# Supplementary Note: Interface Mutations in an Antibody Fv Modelled Against Bacterial DNA Primase

## The starting complex

The target was bacterial DNA primase, the enzyme that lays down the short RNA primers from which DNA replication starts; the sequence used may be one domain of it. The binder was an antibody Fv, a paired heavy and light variable domain. None of these antibodies was made or assayed: structures and binding outcomes alike are computed. Residues are numbered sequentially along each chain shown.

Target sequence: MKNFDNNFIQRIKDSLPIEQVIGAYVPLKKKGRSFWACCPFHQEKTPSFSVSPDKGFYHCFGCNESGDIVSFVEKNG

Starting antibody, heavy and light chains: VH: EVQLVESGAEVKKPGSSVKVSCMASGGDDDDNPDSWVRQAPGQGLEWMGGIIPVVGTTNYAQKFQGRVTITADASTSTVYMELSSLRSEDTAVYYCAREGLDYSGRPIPGGLGVWGQGTTVTVSS VL: QSALTQPASLSGSPGQSITISCSGSSSDVEYGKYISWYQQHPGKAPKLIIYDASKRPSGVSDRLSGSKSGTTASLTISGLQAEDEADYYCSSNLKDIRYVFGGGTKLTVL

The two are predicted to dock like this:
């Protein structure tokens, strides 16, 4: 299921912590204010993939992929 | 009011090493990478390397690979750049800069929004 | 050796507009790359004036604008003033937290 309707998308954004959703796919470790791992979208040996609970967004400093919960699920689904 | 404050000027002999510090204050977001950029007298800006301080991930420009080491101490909000085997052409101002935010802490994707004041390193032969 | 090519110098008169070009490879300039511009006055640290090719940080004059087309980024300064006399650098944020800078442009306001 690659596309979601707007009502479903909004319910996900409103109700689930991004780190909980992404943590089901990627072994996150909390460091500082964010959660970190090696990026699932490109190969790397050291962590550059950041998940911010406060901002509700992920960002990889290695490959510049970024997005919200829905973007992440679509890219990994 | 995010600030980066660098250590003081250095005078070094060829063959020695220098370690410049860069201490962040005024913000509480340490997720963003820091870069080291140097500028020789009358020359342009030259990226040397960078670090994600909270996790220690580094990368270096090929020109400096093997001579530069960038480290971080998250407990003091300080990043260090060490350049070894110094030569006269390493005489420059060394800047630290923080990616991804401006001085008010606002997001600046892919830009170096906050800069230290620069550290002059003079290598006299 | 800069991977981003800028003119070494440009000049303009007060009130005119001037455009500084920044050209590079497809991998350095095109999709997935963040282009930024920096202004540097003598004795000062560089100052970010444009990020993400065309966006201004808070406090940067709207006389400064940026654009990107293909493998060329451009910085335009309209209504030139004496304070615009400085060195200007373009930069690209590449993969793996890397940056590359253009060689810089010395802008003179005559």
């Amino acid at each position: 299921m690659k596309n979601f309707d707007n009502n479903f998308i909004q319910r996900i954004k409103d109700s689930l912590p991004i780190e909980q959703v992404i943590g089901a796919y990627v072994p996150l470790k909390k460091k500082g204010r964010s959660f970190w791992a090696c990026c699932p979208f490109h190969q790397e040996k050291t962590p550059s993939f950041s998940v911010s609970p406060d901002k509700g967004f992920y960002h990889c400093f290695g490959c510049n992929e970024s997005g919200d919960i829905v973007s992440f699920v679509e890219k990994n689904g | 009011e995010v600030q980066l404050v660098e250590s003081g000027a250095e005078v070094k002999k060829p063959g020695s090493s220098v370690k410049v510090s860069c201490m962040a204050s005024g913000g509480d977001d340490d997720d963003n990478p820091d870069s080291w950029v140097r500028q020789a007298p009358g020359q342009g800006l030259e990226w040397m390397g960078g670090i994600i301080p909270v996790v220690g991930t580094t990368n270096y420009a090929q020109k400096f690979q093997g001579r530069v080491t960038i480290t971080a101490d998250a407990s003091t909000s300080t990043v260090y750049m060490e350049l070894s085997s110094l030569r006269s052409e390493d005489t420059a101002v060394y800047y630290c800069a923080r990616e991804g935010l401006d001085y008010s802490g606002r997001p600046i994707p892919g830009g170096l929004g906050v800069w230290g004041q620069g550290t002059t390193v003079t290598v006299s032969s | 050796q800069s991977a981003l090519t800028q003119p070494a110098s440009l000049s303009g008169s007060p009130g005119q507009s001037i455009t500084i070009s920044c050209s590079g490879s497809s991998s350095d300039v095109e999709y997935g790359k963040y282009i930024s511009w920096y202004q540097q006055h003598p004795g000062k640290a560089p100052k970010l004036i444009i990020y993400d090719a065309s966006k201004r940080p808070s406090g940067v004059s709207d006389r400064l604008s940026g654009s990107k087309s293909g493998t060329t980024a451009s910085l335009t300064i309209s209504g030139l003033q004496a304070e615009d006399e400085a060195d200007y650098y373009c930069s690209s944020n590449l993969k793996d937290i890397r940056y590359v800078f253009g060689g810089g442009t010395k802008l003179t306001v005559l």

In the model, heavy CDR1 brought acidic side chains to a basic part of primase. Heavy Asp28 formed a salt bridge and a backbone hydrogen bond with target Arg33, heavy Asp29 a salt bridge with target Lys55, and heavy Asp31 a hydrogen bond with target Ser34 while lying against target Trp36. Heavy CDR2 supplied a mostly nonpolar surface: Ile52, Val54 and Val55 covered target Trp36 and its neighbours, and Thr57 reached target Thr46 and Pro47. The light chain held the other edge, with Tyr34 and Asn93 at target Asn64 and Ile97 against target Phe61. Light Asp96 made a backbone hydrogen bond with target Gly62, but its negative charge sat near that of target Glu44.

## Heavy CDR1 and CDR2, with light CDR1

The first mutant combined heavy Val55Ile with light Tyr34Leu. Heavy Val55 packed against target Lys31, Trp36 and Pro47, and light Tyr34 against target Asn64. The mutant's predicted affinity for the target was maintained, so the parent sequence stayed unchanged. Ile55 and Leu34 kept every contact of the residues they replaced, although heavy Thr57 lost its packing on target Thr46. Isoleucine is only slightly larger than valine and equally nonpolar, which probably explains why it was tolerated.

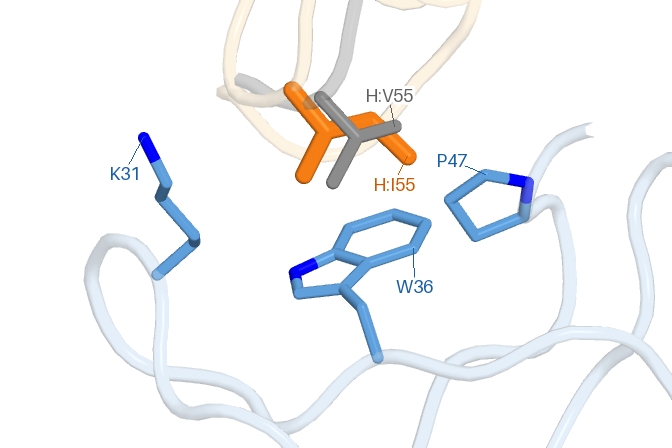
Close-up of heavy Val55Ile beside target Lys31, Trp36 and Pro47, with the old side chain in gray, the new one in orange and target residues in blue. The close-ups each come from a single predicted structure, whose polar contacts are dashed; a bond that most other predictions lack is treated as absent in the text.

The next mutant paired heavy Asn32Phe with light Gly32Thr. Heavy Asn32 made slight contact with target Phe61, and light Gly32 was similarly marginal at target Asn64. Predicted affinity for the target: maintained, and neither mutation was carried forward. Phe32 packed against Phe61, whereas Thr32 had no lasting contact with primase. The added aromatic contact was presumably worth little here, or was offset elsewhere.

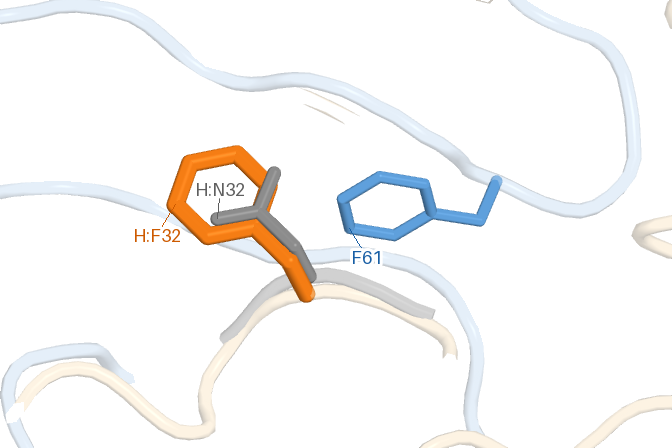
Close-up of heavy Asn32Phe beside target Phe61.

Heavy Asn32Glu was then combined with heavy Val55Pro. In the parent sequence, Asn32 still grazed target Phe61, and Val55 still covered target Lys31, Trp36 and Pro47. With these mutations, the antibody was predicted to bind the target far less tightly, and the parent sequence was retained. The model gave no reliable placement for the mutant, so its contacts could not be read. A charged glutamate facing nonpolar Phe61 may have been unfavourable, but the share of each mutation is unknown.

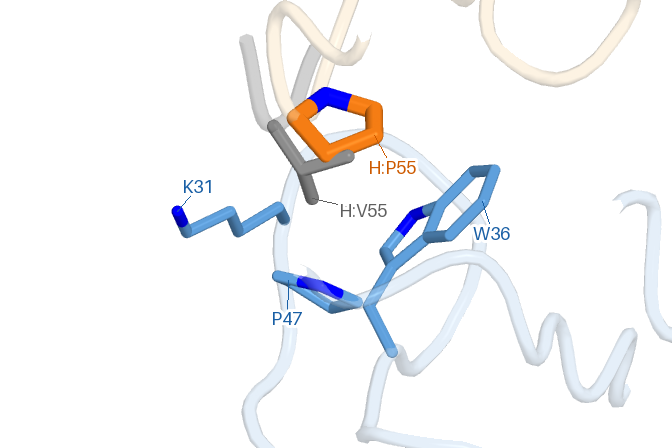
Close-up of heavy Val55Pro beside target Lys31, Trp36 and Pro47.

Heavy Asp31Ser and heavy Thr57Asp were introduced together. Asp31 hydrogen-bonded to target Ser34 and rested on target Trp36; Thr57 packed against target Thr46 and hydrogen-bonded to the backbone of target Pro47. The mutant's predicted binding to the target fell far short of the parent sequence, which was kept. Ser31 remained on Trp36 without the hydrogen bond, and Asp57 retained only a faint contact with Thr46. Heavy Ile52 and Val55 also lost packing, while light Asp96 gained a backbone hydrogen bond with target Phe61. The lost polar contacts probably contributed, though the two mutations cannot be separated.

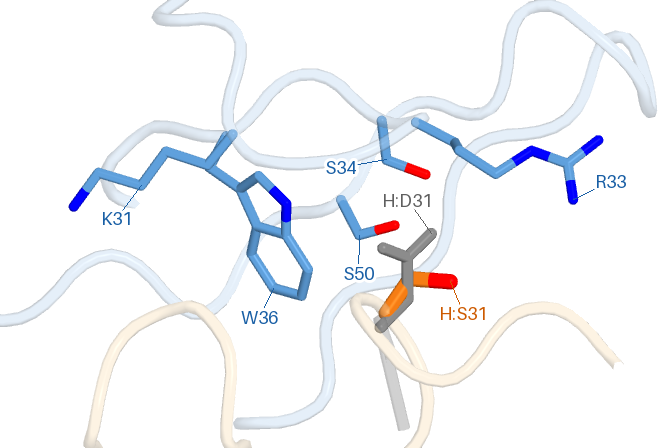
Close-up of heavy Asp31Ser beside target Lys31, Arg33, Ser34, Trp36 and Ser50.

## Light CDR3 and its neighbour, heavy CDR1

Attention moved to light CDR3 with Asn93Glu/Ile97Phe. Asn93 hydrogen-bonded to target Asn64, and Ile97 packed against target Phe61. The mutant's predicted affinity for the target increased greatly, and both mutations were carried into a new parent sequence. Glu93 kept the hydrogen bond and Phe97 kept the packing. Heavy Asn32 now packed against Phe61 and heavy Pro107 against target Phe57, while the Asp28 backbone hydrogen bond to Arg33 and the Asp29 salt bridge with Lys55 were lost. A larger aromatic side chain facing Phe61 is a plausible source of the gain, but the mutations were not tested apart.

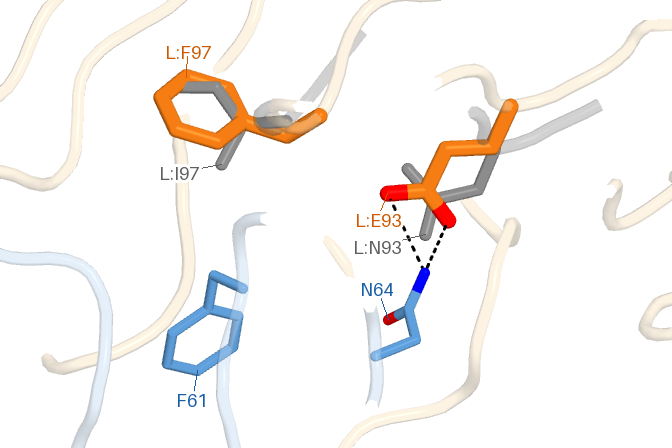
Close-up of light Ile97Phe and light Asn93Glu beside target Phe61 and Asn64.

Heavy Asp31Leu was next joined with light Asp96Gln. Asp31 held its hydrogen bond to target Ser34 and its packing on target Trp36; light Asp96 held its backbone hydrogen bond with target Gly62, close to the like charge of target Glu44. Predicted affinity for the target: much worsened, leaving the parent sequence in place. Leu31 packed against both Trp36 and Phe61 but lost the hydrogen bond. Gln96 kept its backbone bond and removed the like charge, and heavy Asp28 regained a salt bridge with Arg33. Extra nonpolar contact apparently did not replace what polar, charged Asp31 provided, although a cost from Gln96 cannot be excluded.

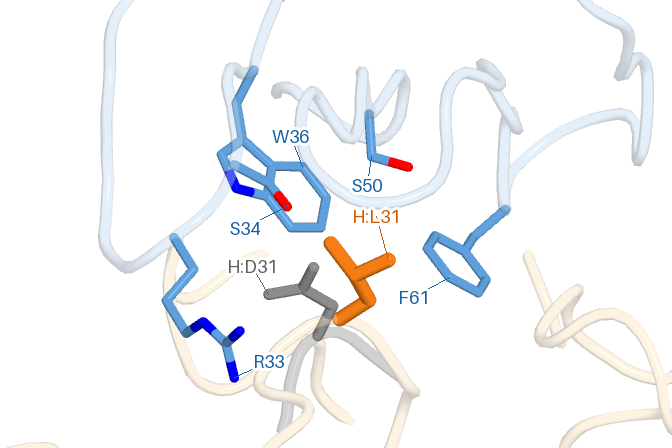
Close-up of heavy Asp31Leu beside target Arg33, Ser34, Trp36, Ser50 and Phe61.

## Heavy CDR1 and CDR3

Heavy Asp28Arg was combined with heavy Gly105Ser. By this stage Asp28 made only marginal contact with target Arg33, while Gly105 formed a backbone hydrogen bond with target Lys55. With Asp28Arg/Gly105Ser, the antibody was predicted to bind the target more tightly, and both mutations joined the parent sequence. Arg28 still merely brushed Arg33, and Ser105 exchanged the backbone bond for a light touch on target Phe57. Elsewhere, Asp31 gained hydrogen bonds to the backbone of Arg33 and Ser34, and heavy Tyr103 packed against Phe57. The gain may reflect these neighbouring contacts more than the new side chains themselves.

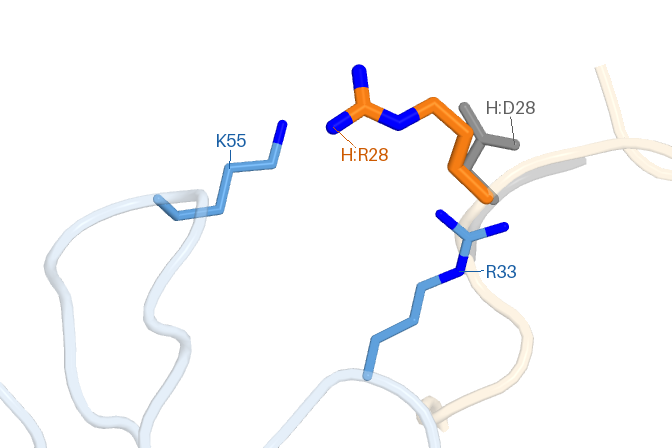
Close-up of heavy Asp28Arg beside target Arg33 and Lys55.

Heavy Asp31Thr came with heavy Arg106Leu. Asp31 now hydrogen-bonded to Ser34 and to the backbone of Arg33 and Ser34, besides packing on Trp36; Arg106 hydrogen-bonded to target Ser66. The mutant's predicted binding to the target was far weaker than that of the parent sequence, which remained unchanged. Thr31 kept only the Trp36 contact, and Leu106 packed against Phe57 instead of bonding to Ser66. Heavy Leu101 also lost its contacts with target His59 and Phe61, and Tyr103 its contact with Lys55. Loss of the acidic group at position 31 probably mattered, together with an unknown share from position 106.

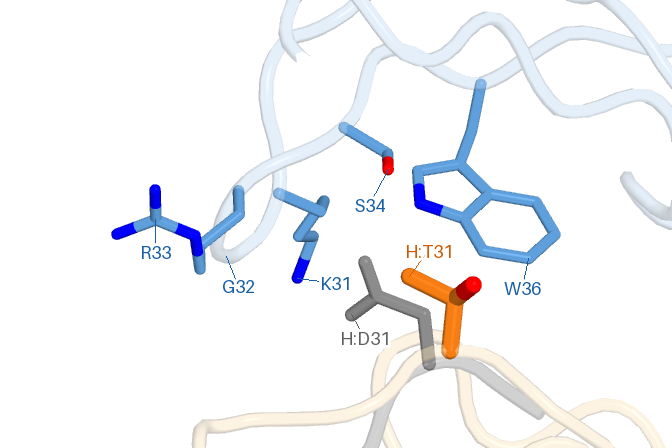
Close-up of heavy Asp31Thr beside target Lys31, Gly32, Arg33, Ser34 and Trp36.

Two heavy CDR3 positions changed in Leu101Arg/Pro109Ile. Leu101 packed against target His59 and Phe61, and Pro109 against target Asn64. The mutant's predicted affinity for the target decreased, and neither mutation was retained. Arg101 kept Phe61 but not His59, and Ile109 scarcely met Asn64. Heavy Ile108 gained packing on Phe57 and Ser66, and light Asp96 a backbone bond with Phe61, but Asp31 lost its bonds to the target backbone and Val54 its contact with Lys31. Charged arginine probably suited this largely nonpolar contact less well than leucine.

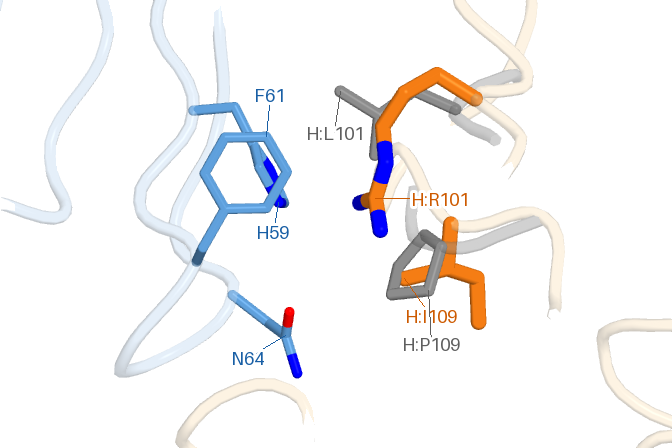
Close-up of heavy Leu101Arg and heavy Pro109Ile beside target His59, Phe61 and Asn64.

Heavy Asp31Ser returned, this time with heavy Pro109Glu. Asp31 retained its hydrogen bonds around Arg33 and Ser34 and its packing on Trp36, and Pro109 its packing on Asn64. Predicted affinity for the target: greatly worsened, so the parent sequence stood. The mutant could not be placed reliably, and its contacts therefore do not explain the result. Losing the charge at position 31 is one possible cause; adding one at position 109 is another.

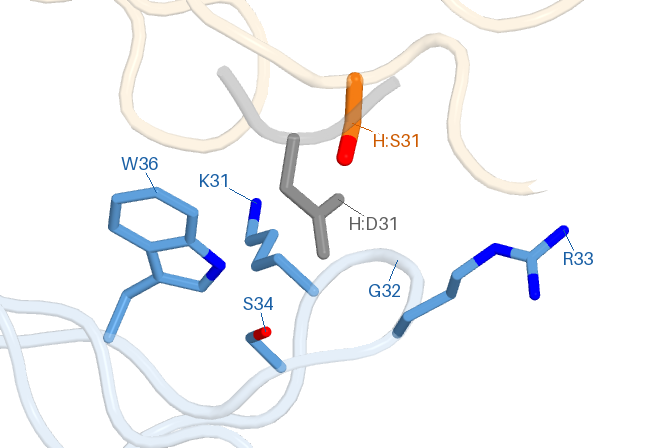
Close-up of heavy Asp31Ser, with the mutant laid onto the parent's pose, beside target Lys31, Gly32, Arg33, Ser34 and Trp36.

## The heavy CDR3 surface

Heavy Ser105Phe/Pro107His followed. Ser105 lightly touched target Phe57, whereas Pro107 packed against Phe57, His59 and Ser66 and made a backbone hydrogen bond to Ser66. With these mutations, the antibody was predicted to bind the target less tightly, and the parent sequence was kept. Phe105 found no stable contact, and His107 preserved all but the His59 packing. Asp31 again lost its bonds to the target backbone, and Val54 its contact with Lys31. The bulk added at position 105 apparently earned no contact in return.

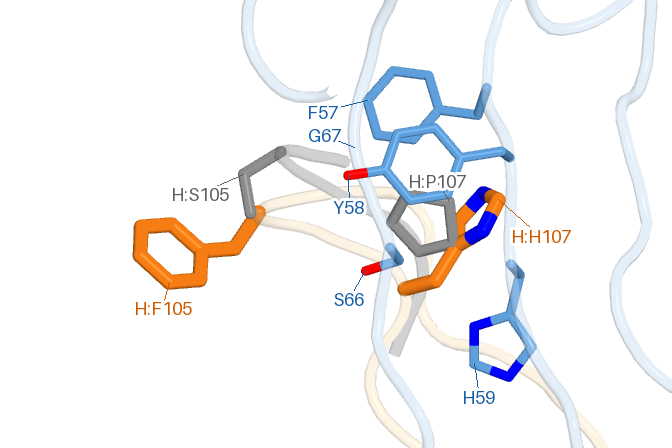
Close-up of heavy Pro107His and heavy Ser105Phe beside target Phe57, Tyr58, His59, Ser66 and Gly67.

Heavy Leu101Gly was paired with heavy Pro109Asn. Leu101 covered His59 and Phe61, and Pro109 lay against Asn64. The mutant's predicted binding to the target was weaker than the parent sequence's, and neither mutation was adopted. Gly101 made no steady contact, while Asn109 hydrogen-bonded to Asn64. The Asp31 bonds to the target backbone disappeared, as did Pro107 packing on His59. Glycine has no side chain to cover Phe61, a likely part of the loss.

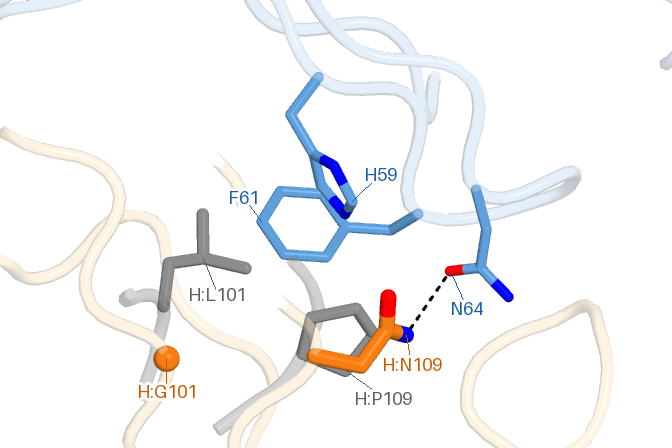
Close-up of heavy Pro109Asn and heavy Leu101Gly beside target His59, Phe61 and Asn64.

Heavy Pro53Asp and heavy Tyr103Pro were combined next. Pro53 had no steady contact with primase; Tyr103 packed against Lys55 and Phe57. The mutant's predicted affinity for the target decreased, and the parent sequence was retained. Asp53 likewise stayed out of contact, and Pro103 lost both of tyrosine's partners. Asp31 lost its bonds to Ser34 and its packing on Trp36. Loss of the aromatic side chain at position 103 is the likelier cause, though the pair was not separated.

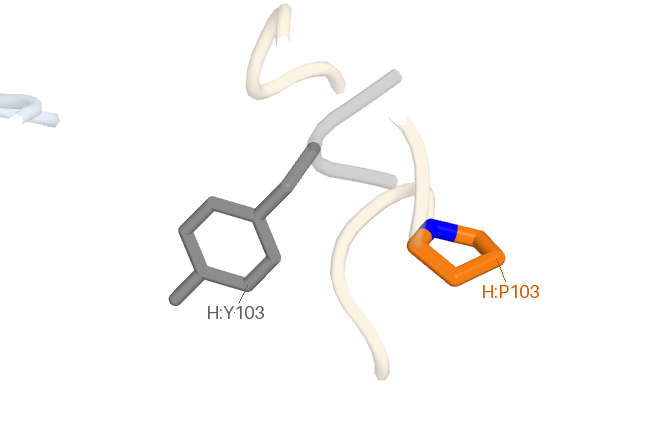
Close-up of heavy Tyr103Pro, with the parent antibody laid onto the mutant's pose and no target residue near enough to be drawn.

Heavy Glu99Tyr was joined with heavy Tyr103Trp. Glu99 made a marginal contact with Phe61, and Tyr103 packed against Lys55 and Phe57. Predicted affinity for the target: worsened, with no change to the parent sequence. Tyr99 packed against Phe61, but Trp103 had no stable contact and Leu101 lost both His59 and Phe61. Ser105 gained a backbone hydrogen bond to Lys55, Arg106 packing on Phe57 and Pro107 packing on Phe61, while Asp31 lost its bond to the Ser34 backbone. Aromaticity alone evidently did not preserve the role of Tyr103; tryptophan's greater size may have been a factor.

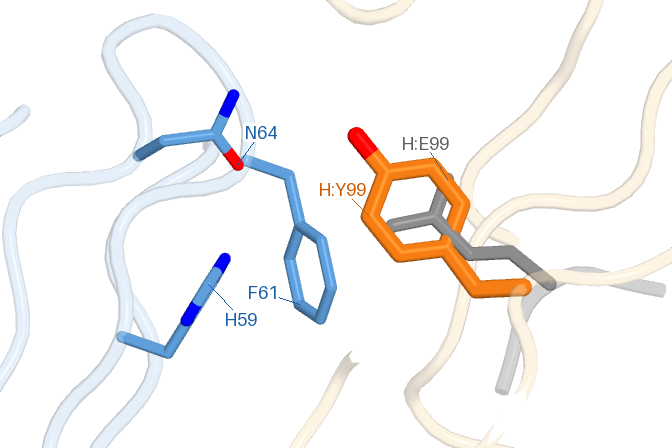
Close-up of heavy Glu99Tyr beside target His59, Phe61 and Asn64.

## Heavy CDR2 and CDR3 together

Heavy Thr57Asn was combined with heavy Leu101Ser. Thr57 packed against Thr46 and hydrogen-bonded to the Pro47 backbone; Leu101 packed against His59 and Phe61. With Thr57Asn/Leu101Ser, the antibody was predicted to bind the target less tightly, and neither mutation was carried forward. Asn57 hydrogen-bonded to Thr46 and kept the Pro47 bond, but Ser101 had no steady contact. The contacts therefore point towards the loss of leucine's nonpolar side chain, without proving it.

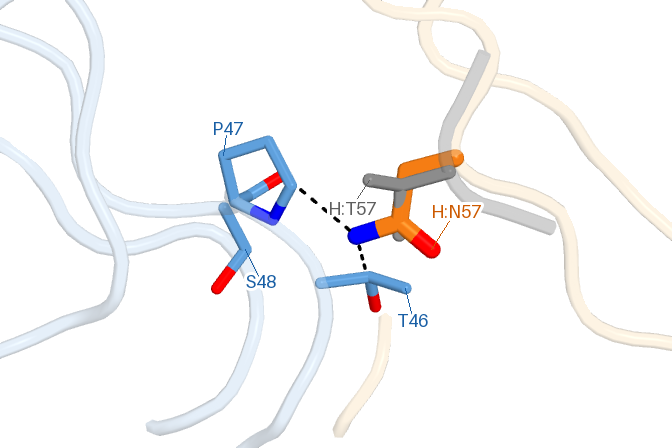
Close-up of heavy Thr57Asn beside target Thr46, Pro47 and Ser48.

## The final antibody

The best predicted design was the parent sequence carrying light Asn93Glu/Ile97Phe and heavy Asp28Arg/Gly105Ser. Its predicted binding was far stronger than that of the starting antibody.

Final antibody, heavy and light chains: VH: EVQLVESGAEVKKPGSSVKVSCMASGGRDDDNPDSWVRQAPGQGLEWMGGIIPVVGTTNYAQKFQGRVTITADASTSTVYMELSSLRSEDTAVYYCAREGLDYSSRPIPGGLGVWGQGTTVTVSS VL: QSALTQPASLSGSPGQSITISCSGSSSDVEYGKYISWYQQHPGKAPKLIIYDASKRPSGVSDRLSGSKSGTTASLTISGLQAEDEADYYCSSELKDFRYVFGGGTKLTVL

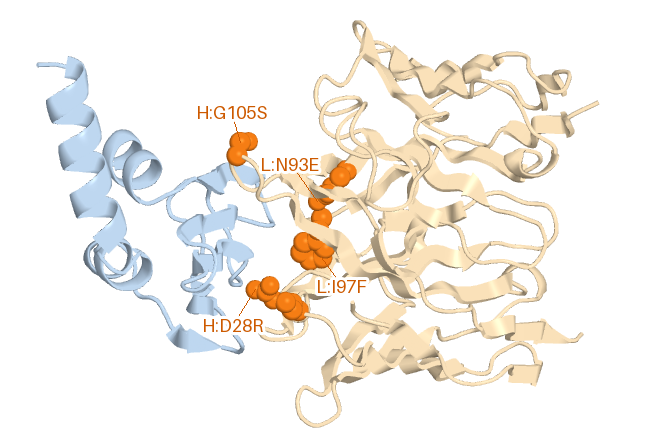
The whole final complex, with the target in pale blue, the antibody in pale orange and the side chains that differ from the start as orange spheres.

## What this target wants from a binder

The predictions favor an acidic residue at heavy position 31, where aspartate bonds around target Arg33 and Ser34 and packs on Trp36. Serine, threonine and leucine there all accompanied large predicted losses, though always beside a second mutation. Heavy CDR2 favors nonpolar side chains over Lys31, Trp36 and Pro47: valine and isoleucine both served at position 55, while proline appeared only in a failing pair. Position 57 needs a side chain that can bond to the Pro47 backbone, as threonine and asparagine did and aspartate did not.

Around target Phe61, the predictions favor phenylalanine at light position 97 and leucine at heavy position 101. Arginine, glycine and serine at position 101 all came with losses. At heavy position 103, tyrosine looks better suited to Lys55 and Phe57 than proline or tryptophan. Proline remains the favored choice at heavy positions 107 and 109, although every replacement there was tested alongside another mutation.

Less is settled elsewhere. Glutamate at light position 93, arginine at heavy position 28 and serine at heavy position 105 came with predicted gains, but their separate values are unknown. What to avoid is clearer: giving up the acidic group at heavy position 31, stripping nonpolar cover from Phe61, and adding bulk that finds no partner on primase.